Side-chain changes in a minibinder against an LprI-like protein

The target was a protein from Oscillatoriales containing a lysozyme inhibitor LprI-like N-terminal domain. Its site combined two stretches of helix and loop, each offering acidic side chains, exposed backbone and nonpolar residues.

Target sequence: MFNKLTVISLGLILAAFGTSSLTFNSFAAPVTQISQTIECREDGSMIEMKKCAQDKYSKIDRQLNQTYQTLMAKLDDNQRKQRLISAQRSWIQFRDKSCSYEASEALGGSLEGLLLTNCLTRVTDQRTSELKEYVSRLNER

Starting binder, 84 residues: SARNRAIRQGLIHGYLRFRRALARLSKTSPITEEMIEAFEEKGRRQIEEARGRLTPGNVRFAYELLDEMVATMRRVAERQRAAA

The predicted pose of the binder on its target:
């Protein structure tokens, strides 16, 4: 009876939640804000590890914004610009809903926010790679 | 370090497996205080047995996770009693 519940192999963890910003210069999903006085420490407490995840997401979000701005600046066709804008808006909605679902594996627990932030980082890094490919194709050589 | 990141990823995956197992068990059995106490005691023993192979930070993280697992079991037990 207890054997089915008590197996802790080396591997376990926790939570939290947020809403979209309306600023036009950022695609960032809102994540729970962690005090700037808390250091990111990979080998630290849970809150210090969450700080690492938040910092990584911030960096990856900046890379997306920079890549998007580079791509928009290289497009000279207004119709292609509008199609990119529309695609990015749809991608933002998908990202937010998809990562909210994924984080629900820890719904109501302290790891929900960590799962959300990690998902946002992964999906945003993947999108940045896609946009970099579009930039590369515009450089056609 | 890559080893530290792998350990913490493994700990997160283990916690997710624990939540799934707890959800399944709670559909067919009450979560009792005896179960929670036994789970916590076994978790403490496992962390202490692994202490020499973990950094102090990973030991602390493992105890933080054990506390969260125990808290999760108690929340499930409370929901079961409220539904009864």
């Amino acid at each position: 009876m207890f054997n089915k519940l008590t197996v802790i192999s080396l591997g376990l963890i926790l939570a939290a939640f947020g809403t979209s910003s309306l600023t036009f210069n950022s695609f960032a999903a809102p994540v729970t804000q962690i005090s700037q006085t808390i250091e990111c420490r990979e080998d630290g407490s849970m809150i210090e590890m969450k700080k690492c995840a938040q910092d990584k997401y911030s960096k990856i979000d900046r890379q997306l914004n920079q890549t998007y701005q580079t791509l928009m600046a290289k497009l000279d066709d207004n119709q292609r610009k509008q199609r990119l804008i529309s695609a990015q808006r749809s991608w933002i909605q998908f990202r937010d809903k998809s990562c909210s679902y994924e984080a629900s594996e820890a719904l109501g627990g302290s790891l929900e926010g960590l799962l959300l932030t990690n998902c946002l980082t992964r999906v945003t890094d993947q999108r940045t790679s896609e946009l970099k490919e579009y930039v590369s194709r515009l450089n056609e050589r | 370090s890559a080893r530290n990141r792998a350990i913490r990823q493994g700990l997160i995956h283990g916690y997710l497996r624990f939540r799934r197992a707890l959800a399944r068990l709670s559909k067919t059995s009450p979560i009792t205080e005896e179960m929670i106490e036994a789970f916590e005691e076994k978790g403490r023993r496992q962390i202490e047995e692994a202490r020499g192979r973990l950094t102090p930070g990973n030991v602390r993280f493992a105890y933080e996770l054990l506390d969260e697992m125990v808290a999760t079991m108690r929340r499930v037990a409370e929901r079961q009693r409220a539904a009864a």

All structures and outcomes were computed, with each verdict resting on the score of a predicted interface rather than on an experiment.

The starting binder gripped with helices 1 and 3. Its Arg8, Arg60, Phe61 and Glu64 met the target stretch from Glu42 to Met49, while its Tyr15, Leu16, Arg19, Arg20 and Glu68 met the stretch from Glu105 to Leu111. Each mutant was made from, and compared with, the best design so far, called the parent sequence.

The first mutant had serine in place of Asn4 and aspartate in place of Glu68, for a large predicted gain. Position 4 only grazed target Asp43 either way. Glu68 had hydrogen-bonded to target Ser110, whereas the shorter aspartate lay against Gly109 and bonded to the Ser110 backbone. The binder shifted, bringing its Ile12 onto target Leu111. A closer fit to the loop may explain the gain, though neither change was tested alone. Both entered the parent sequence.

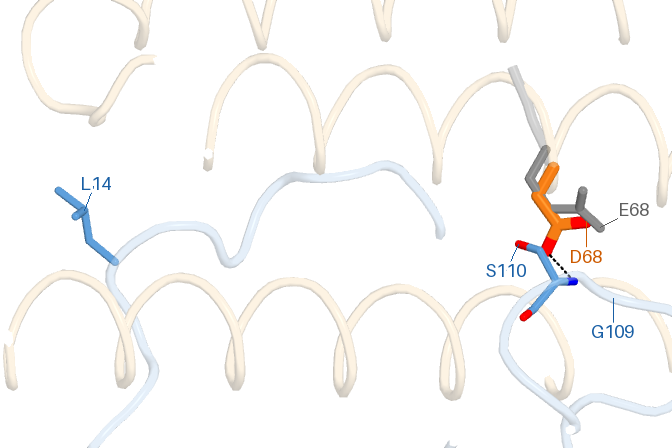
Aspartate (orange) in place of Glu68 (gray), with target Leu14, Gly109 and Ser110 in blue. Each close-up shows one of several predicted models, with close polar atoms joined by dashes; the description keeps to bonds found in a majority of the models.

Tyrosine in place of Leu16, with aspartate in place of Glu34, was far inferior by the score. Leucine had rested on target Glu105, but the larger ring lay on Leu111 and Leu115, and binder Arg19 lost its bond to the Glu105 backbone. Position 34 in helix 2 gave up only a faint contact, making tyrosine the likelier cause.

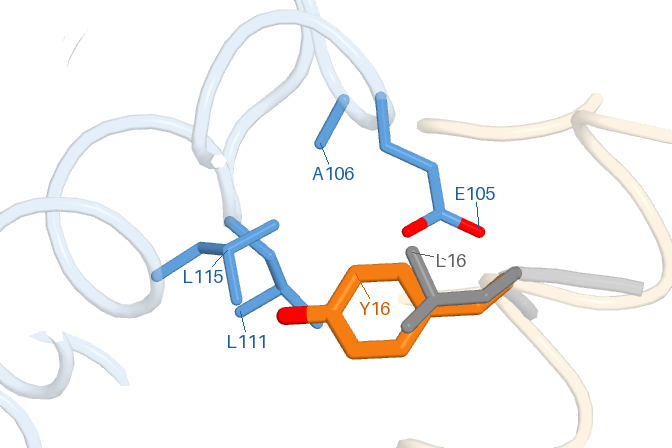
Tyrosine in place of Leu16, with target Glu105, Ala106, Leu111 and Leu115.

Lysine in place of Leu16 was predicted to be harmful. It kept the contact with target Glu105, added a salt bridge to it and reached Leu115. However, binder Arg8 and Arg19 lost bonds to the backbone of target Gly44 and Glu105, respectively. The new charge pair apparently did not repay the disturbance.

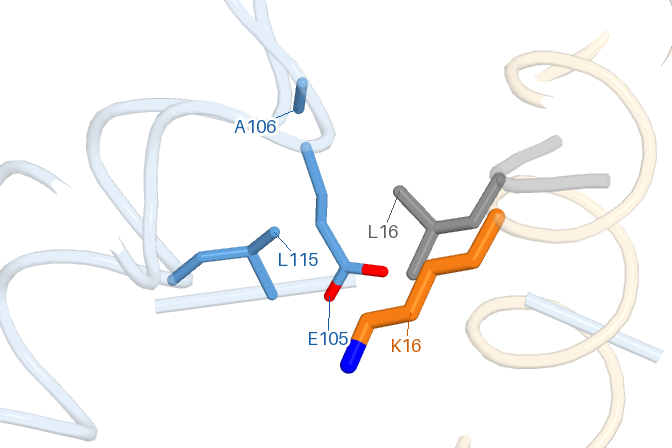
Lysine in place of Leu16, with target Glu105, Ala106 and Leu115.

Arginine in place of Phe61 was expected to hurt badly. The helix 3 ring had sat against target Met46 and Met49. Arginine still reached both and bonded to the backbone of Glu42 and Gly44, while binder Arg8 lost those same bonds. The methionines probably suited an aromatic ring better than a charged group.

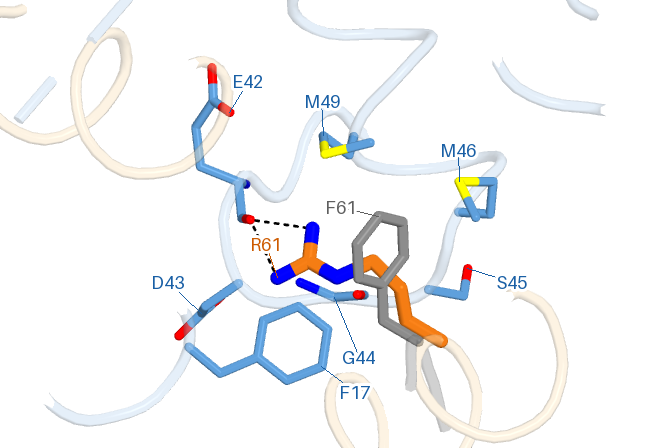
Arginine in place of Phe61, with target residues including Glu42, Gly44, Met46 and Met49.

Tyrosines in place of both Leu16 and Phe39 gave a large predicted loss. Position 16 traded target Glu105 for Leu115, and position 39 in helix 2 let go of target Leu5 and Ser9. Either could have mattered, although Tyr16 had now appeared in two poor mutants.

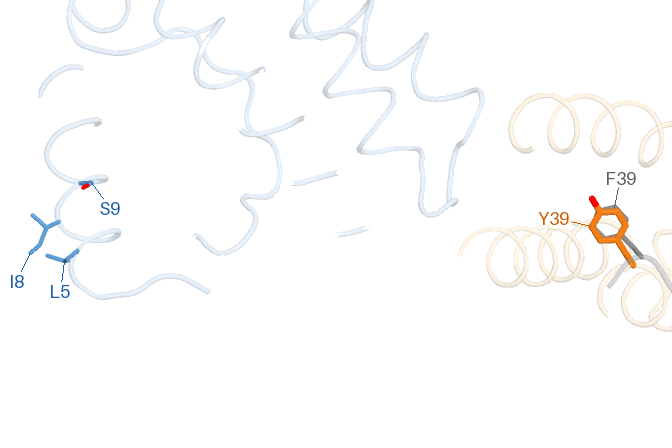
Tyrosine in place of Phe39, with target Leu5, Ile8 and Ser9.

The mutant with lysine in place of Arg19 and histidine in place of Arg60 was inferior by the score. Histidine preserved the contact with target Ser45. Arg19 had bonded to the backbone of target Glu105 and Leu107, but lysine held only the Leu107 bond. Arginine's broad guanidinium group can bridge backbone carbonyls, which may be what was missed.

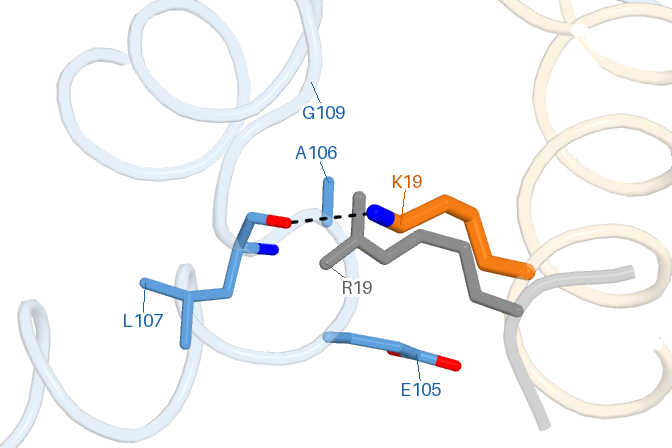
Lysine in place of Arg19, with target Glu105, Ala106, Leu107 and Gly109.

Glutamate in place of Ala6, together with phenylalanine in place of Leu66, was expected to hurt. Ala6 had merely brushed target residues 16 to 18, and neither Leu66 nor the new side chains held a steady contact. The binder shifted, but the contacts offered no clear explanation.

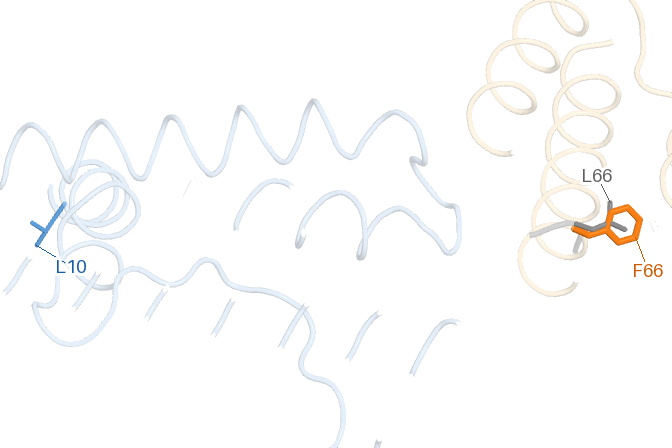
Phenylalanine in place of Leu66, with target Leu10.

Asparagine in place of Asp68 was predicted to be very harmful. The packing against target Gly109 and the bond to the Ser110 backbone disappeared, leaving only glancing contacts. Since the two side chains are similar in size, the loop probably favored the charged carboxylate, a strong acceptor for backbone NH groups.

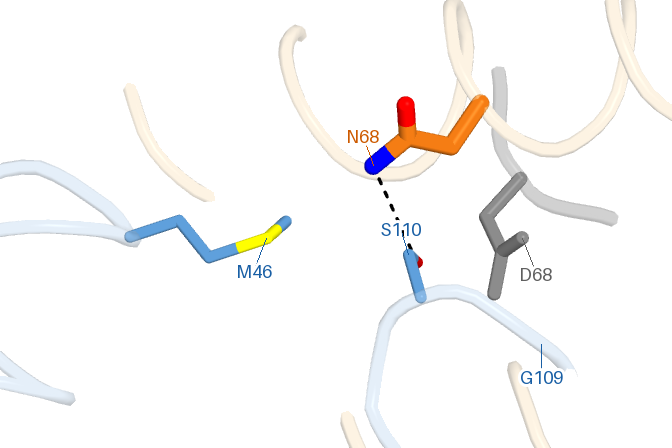
Asparagine in place of Asp68, with target Met46, Gly109 and Ser110.

Methionine in place of Arg17 was predicted to be harmless, scoring about level with the parent sequence. This helix 1 position lost its contact with target Leu12, and the binder took a different pose. That contact seemed dispensable, but the change was not kept.

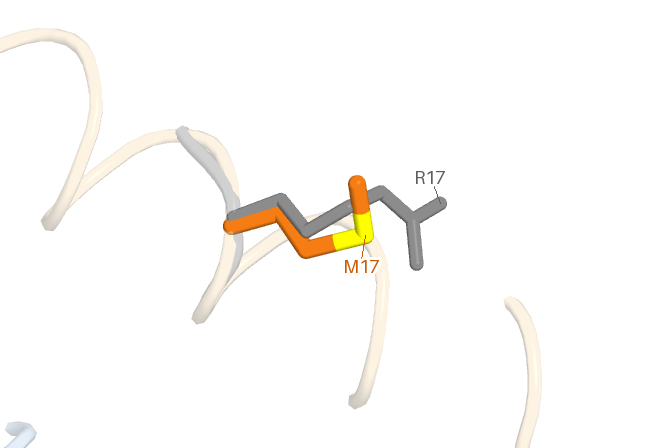
Methionine in place of Arg17, with the old binder laid onto the new pose and no target residue near enough to draw.

Glutamine in place of Gly10 brought a predicted loss. Glycine had skimmed target Ala16, and glutamine found no steady partner. As the binder shifted, its Arg19 and Arg75 lost bonds to the backbone of target Glu105 and Gly108, so the added bulk in helix 1 may have acted indirectly.

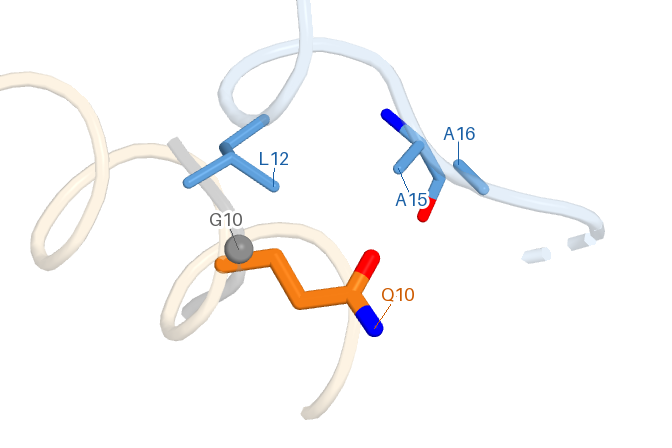
Glutamine in place of Gly10, with target Leu12, Ala15 and Ala16.

Glutamate in place of Gln46 was about neutral by the score. This helix 2 residue exchanged a hydrogen bond to target Ser9 for packing against Leu10, suggesting that the bond mattered little. The parent sequence stayed as it was.

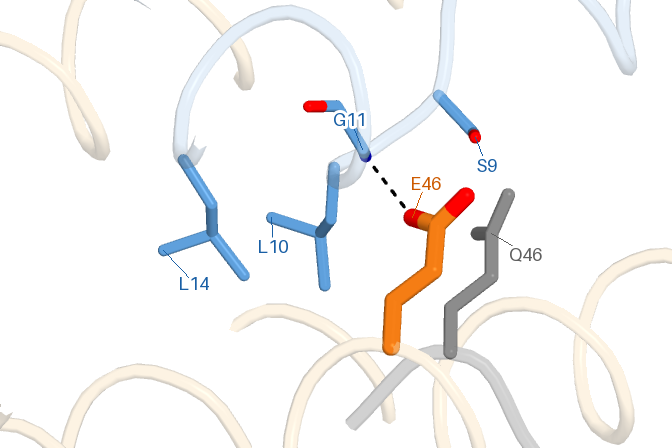
Glutamate in place of Gln46, with target Ser9, Leu10, Gly11 and Leu14.

Alanine in place of Arg8 was predicted to be helpful. Arginine had bonded to the backbone of target Glu42 and Gly44 and leaned on Asp43 and Met49, whereas alanine hardly reached the target. The binder resettled, with its Ser4 against target Asp43 and its Arg5 against Glu42 and Asp43. Removing a long side chain may have let these neighbors fit the acidic loop better. Ala8 joined the parent sequence.

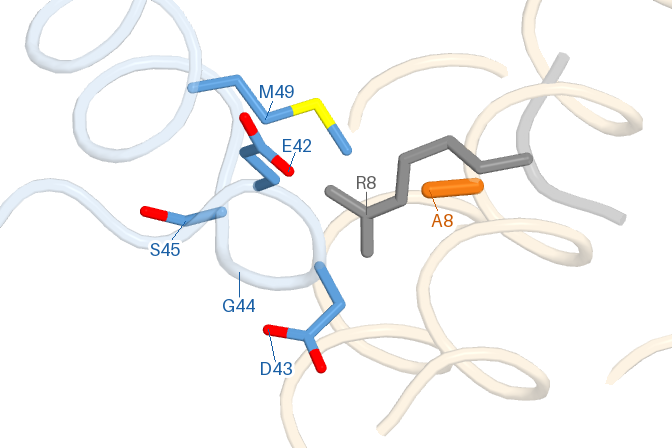
Alanine in place of Arg8, with target Glu42, Asp43, Gly44, Ser45 and Met49.

Arginine in place of His13 gave neither a predicted gain nor a loss, and was not carried forward. Neither residue held a steady contact from this helix 1 position. Binder Arg19 lost a bond to the backbone of target Ala106, perhaps offset by new packing near the target's N-terminus.

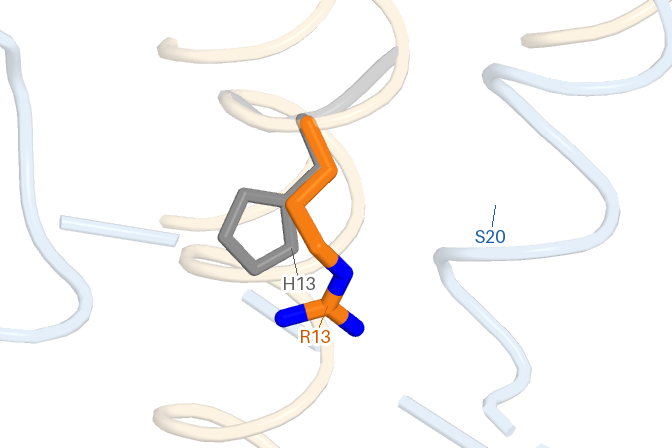
Arginine in place of His13, with target Ser20 and the old binder laid onto the new pose.

Histidine in place of Leu16, with threonine in place of Arg75, was far inferior by the score. Leu16 had rested on target Glu105, and Arg75 in helix 3 had bonded to the backbone of target Gly108. The mutant could not be placed reliably, so there were no new contacts to interpret.

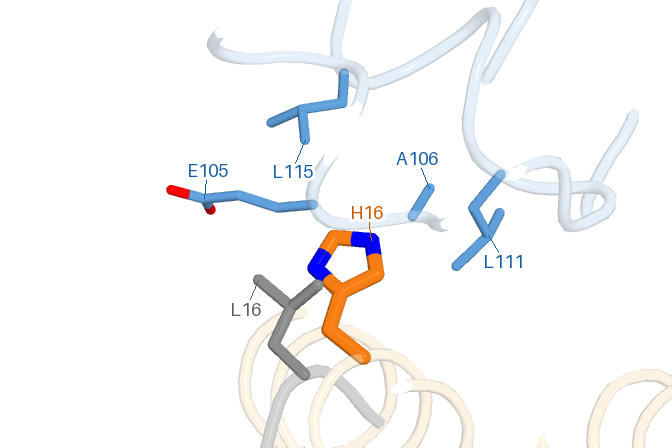
Histidine in place of Leu16, with target Glu105, Ala106, Leu111 and Leu115.

On its own, histidine in place of Leu16 produced a large predicted loss. Again no trustworthy pose emerged, so this change could account for the previous result without Thr75. A rigid, polar ring presumably fitted less well than leucine against the nonpolar stem of target Glu105.

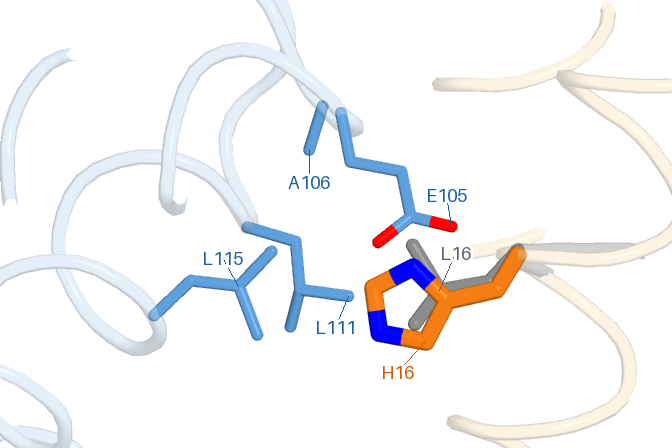
Histidine in place of Leu16, laid onto the earlier pose, with target Glu105, Ala106, Leu111 and Leu115.

Histidines in place of both Ser4 and Leu16 were expected to hurt severely. Serine had hydrogen-bonded to target Asp43 and leucine had touched Glu105, but the mutant's placement was uncertain. Because His16 was so damaging alone, this revealed little about position 4.

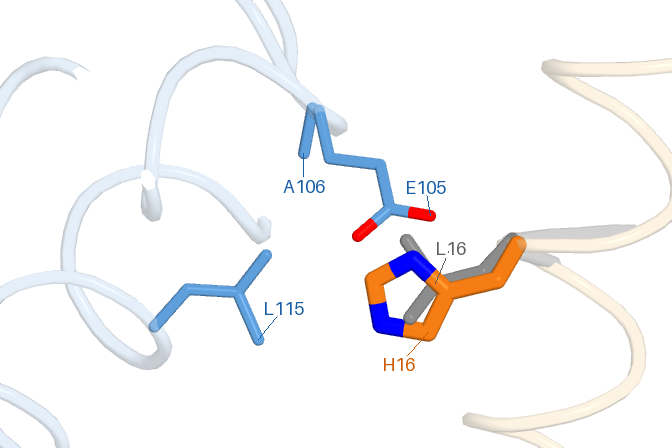
Histidine in place of Leu16, laid onto the earlier pose, with target Glu105, Ala106 and Leu115.

Histidine in place of Arg5, with tryptophan in place of Leu65, was predicted to be very harmful. Arg5 had formed a salt bridge with target Glu42, and Leu65 had lightly touched target Met46 and Leu111. Lost charge or added bulk could have been responsible, but without a dependable pose both remained guesses.

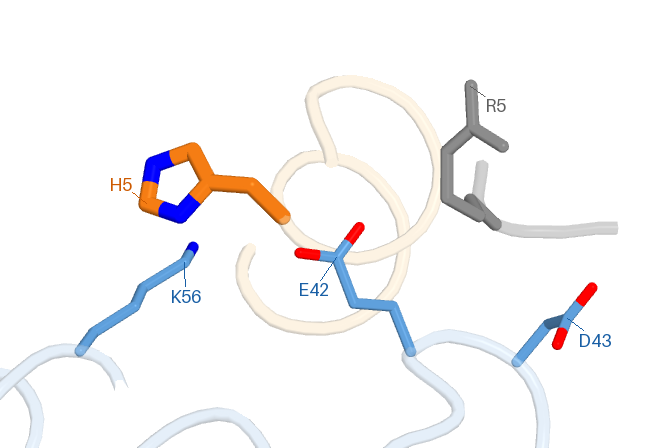
Histidine in place of Arg5, laid onto the earlier pose, with target Glu42, Asp43 and Lys56.

Histidine in place of Ser4 and threonine in place of Asp68 together gave a large predicted loss. The original residues had hydrogen-bonded to target Asp43 and Ser110, respectively, and the mutant had no reliable pose. Losing the carboxylate was a plausible cause, given the asparagine result, though His4 may have contributed.

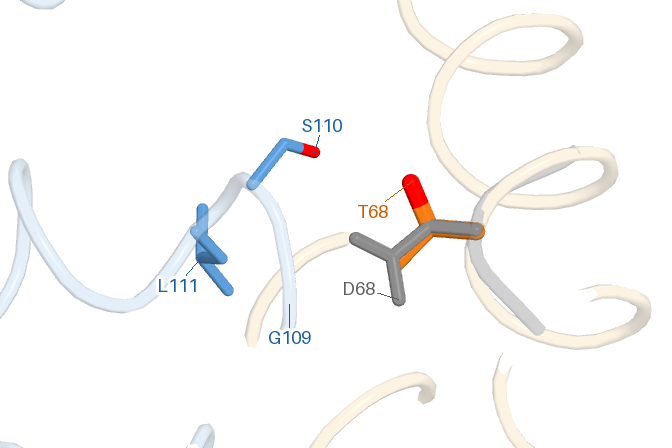
Threonine in place of Asp68, laid onto the earlier pose, with target Gly109, Ser110 and Leu111.

The best design overall carried Ser4, Ala8 and Asp68. It was far superior to the start by the score, and its interface was predicted with confidence.

Final sequence: SARSRAIAQGLIHGYLRFRRALARLSKTSPITEEMIEAFEEKGRRQIEEARGRLTPGNVRFAYELLDDMVATMRRVAERQRAAA

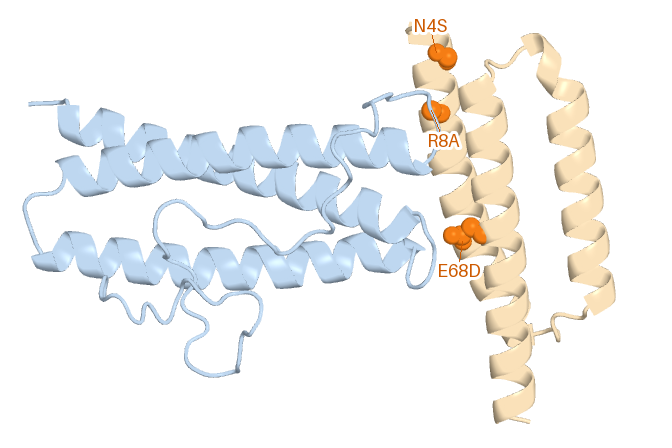
The final complex, with the target pale blue, the binder pale orange and side chains that differ from the start as orange spheres.

Along the target stretch from Glu105 to Leu111, the predictions favored a binder with leucine at 16, aspartate at 68 and probably arginine at 19 to bond to the backbone. In the final model, binder Ile12 and Tyr15 covered target Leu111, while binder Arg20 and Arg75 engaged target Glu105 and Gly108, though none of these was varied alone. Along the other stretch, the predictions favored phenylalanine at binder position 61 against the methionines and a small residue at 8, with Ser4 and Arg5 meeting the acidic loop.

The predictions argued against histidine, lysine and probably tyrosine at 16, arginine at 61, glutamine at 10, and loss of the carboxylate at 68. Positions 13, 17 and 46 tolerated the changes tried. Extra salt bridges or hydrogen bonds did not ensure a predicted gain, so each side chain was best judged together with its effect on its neighbors.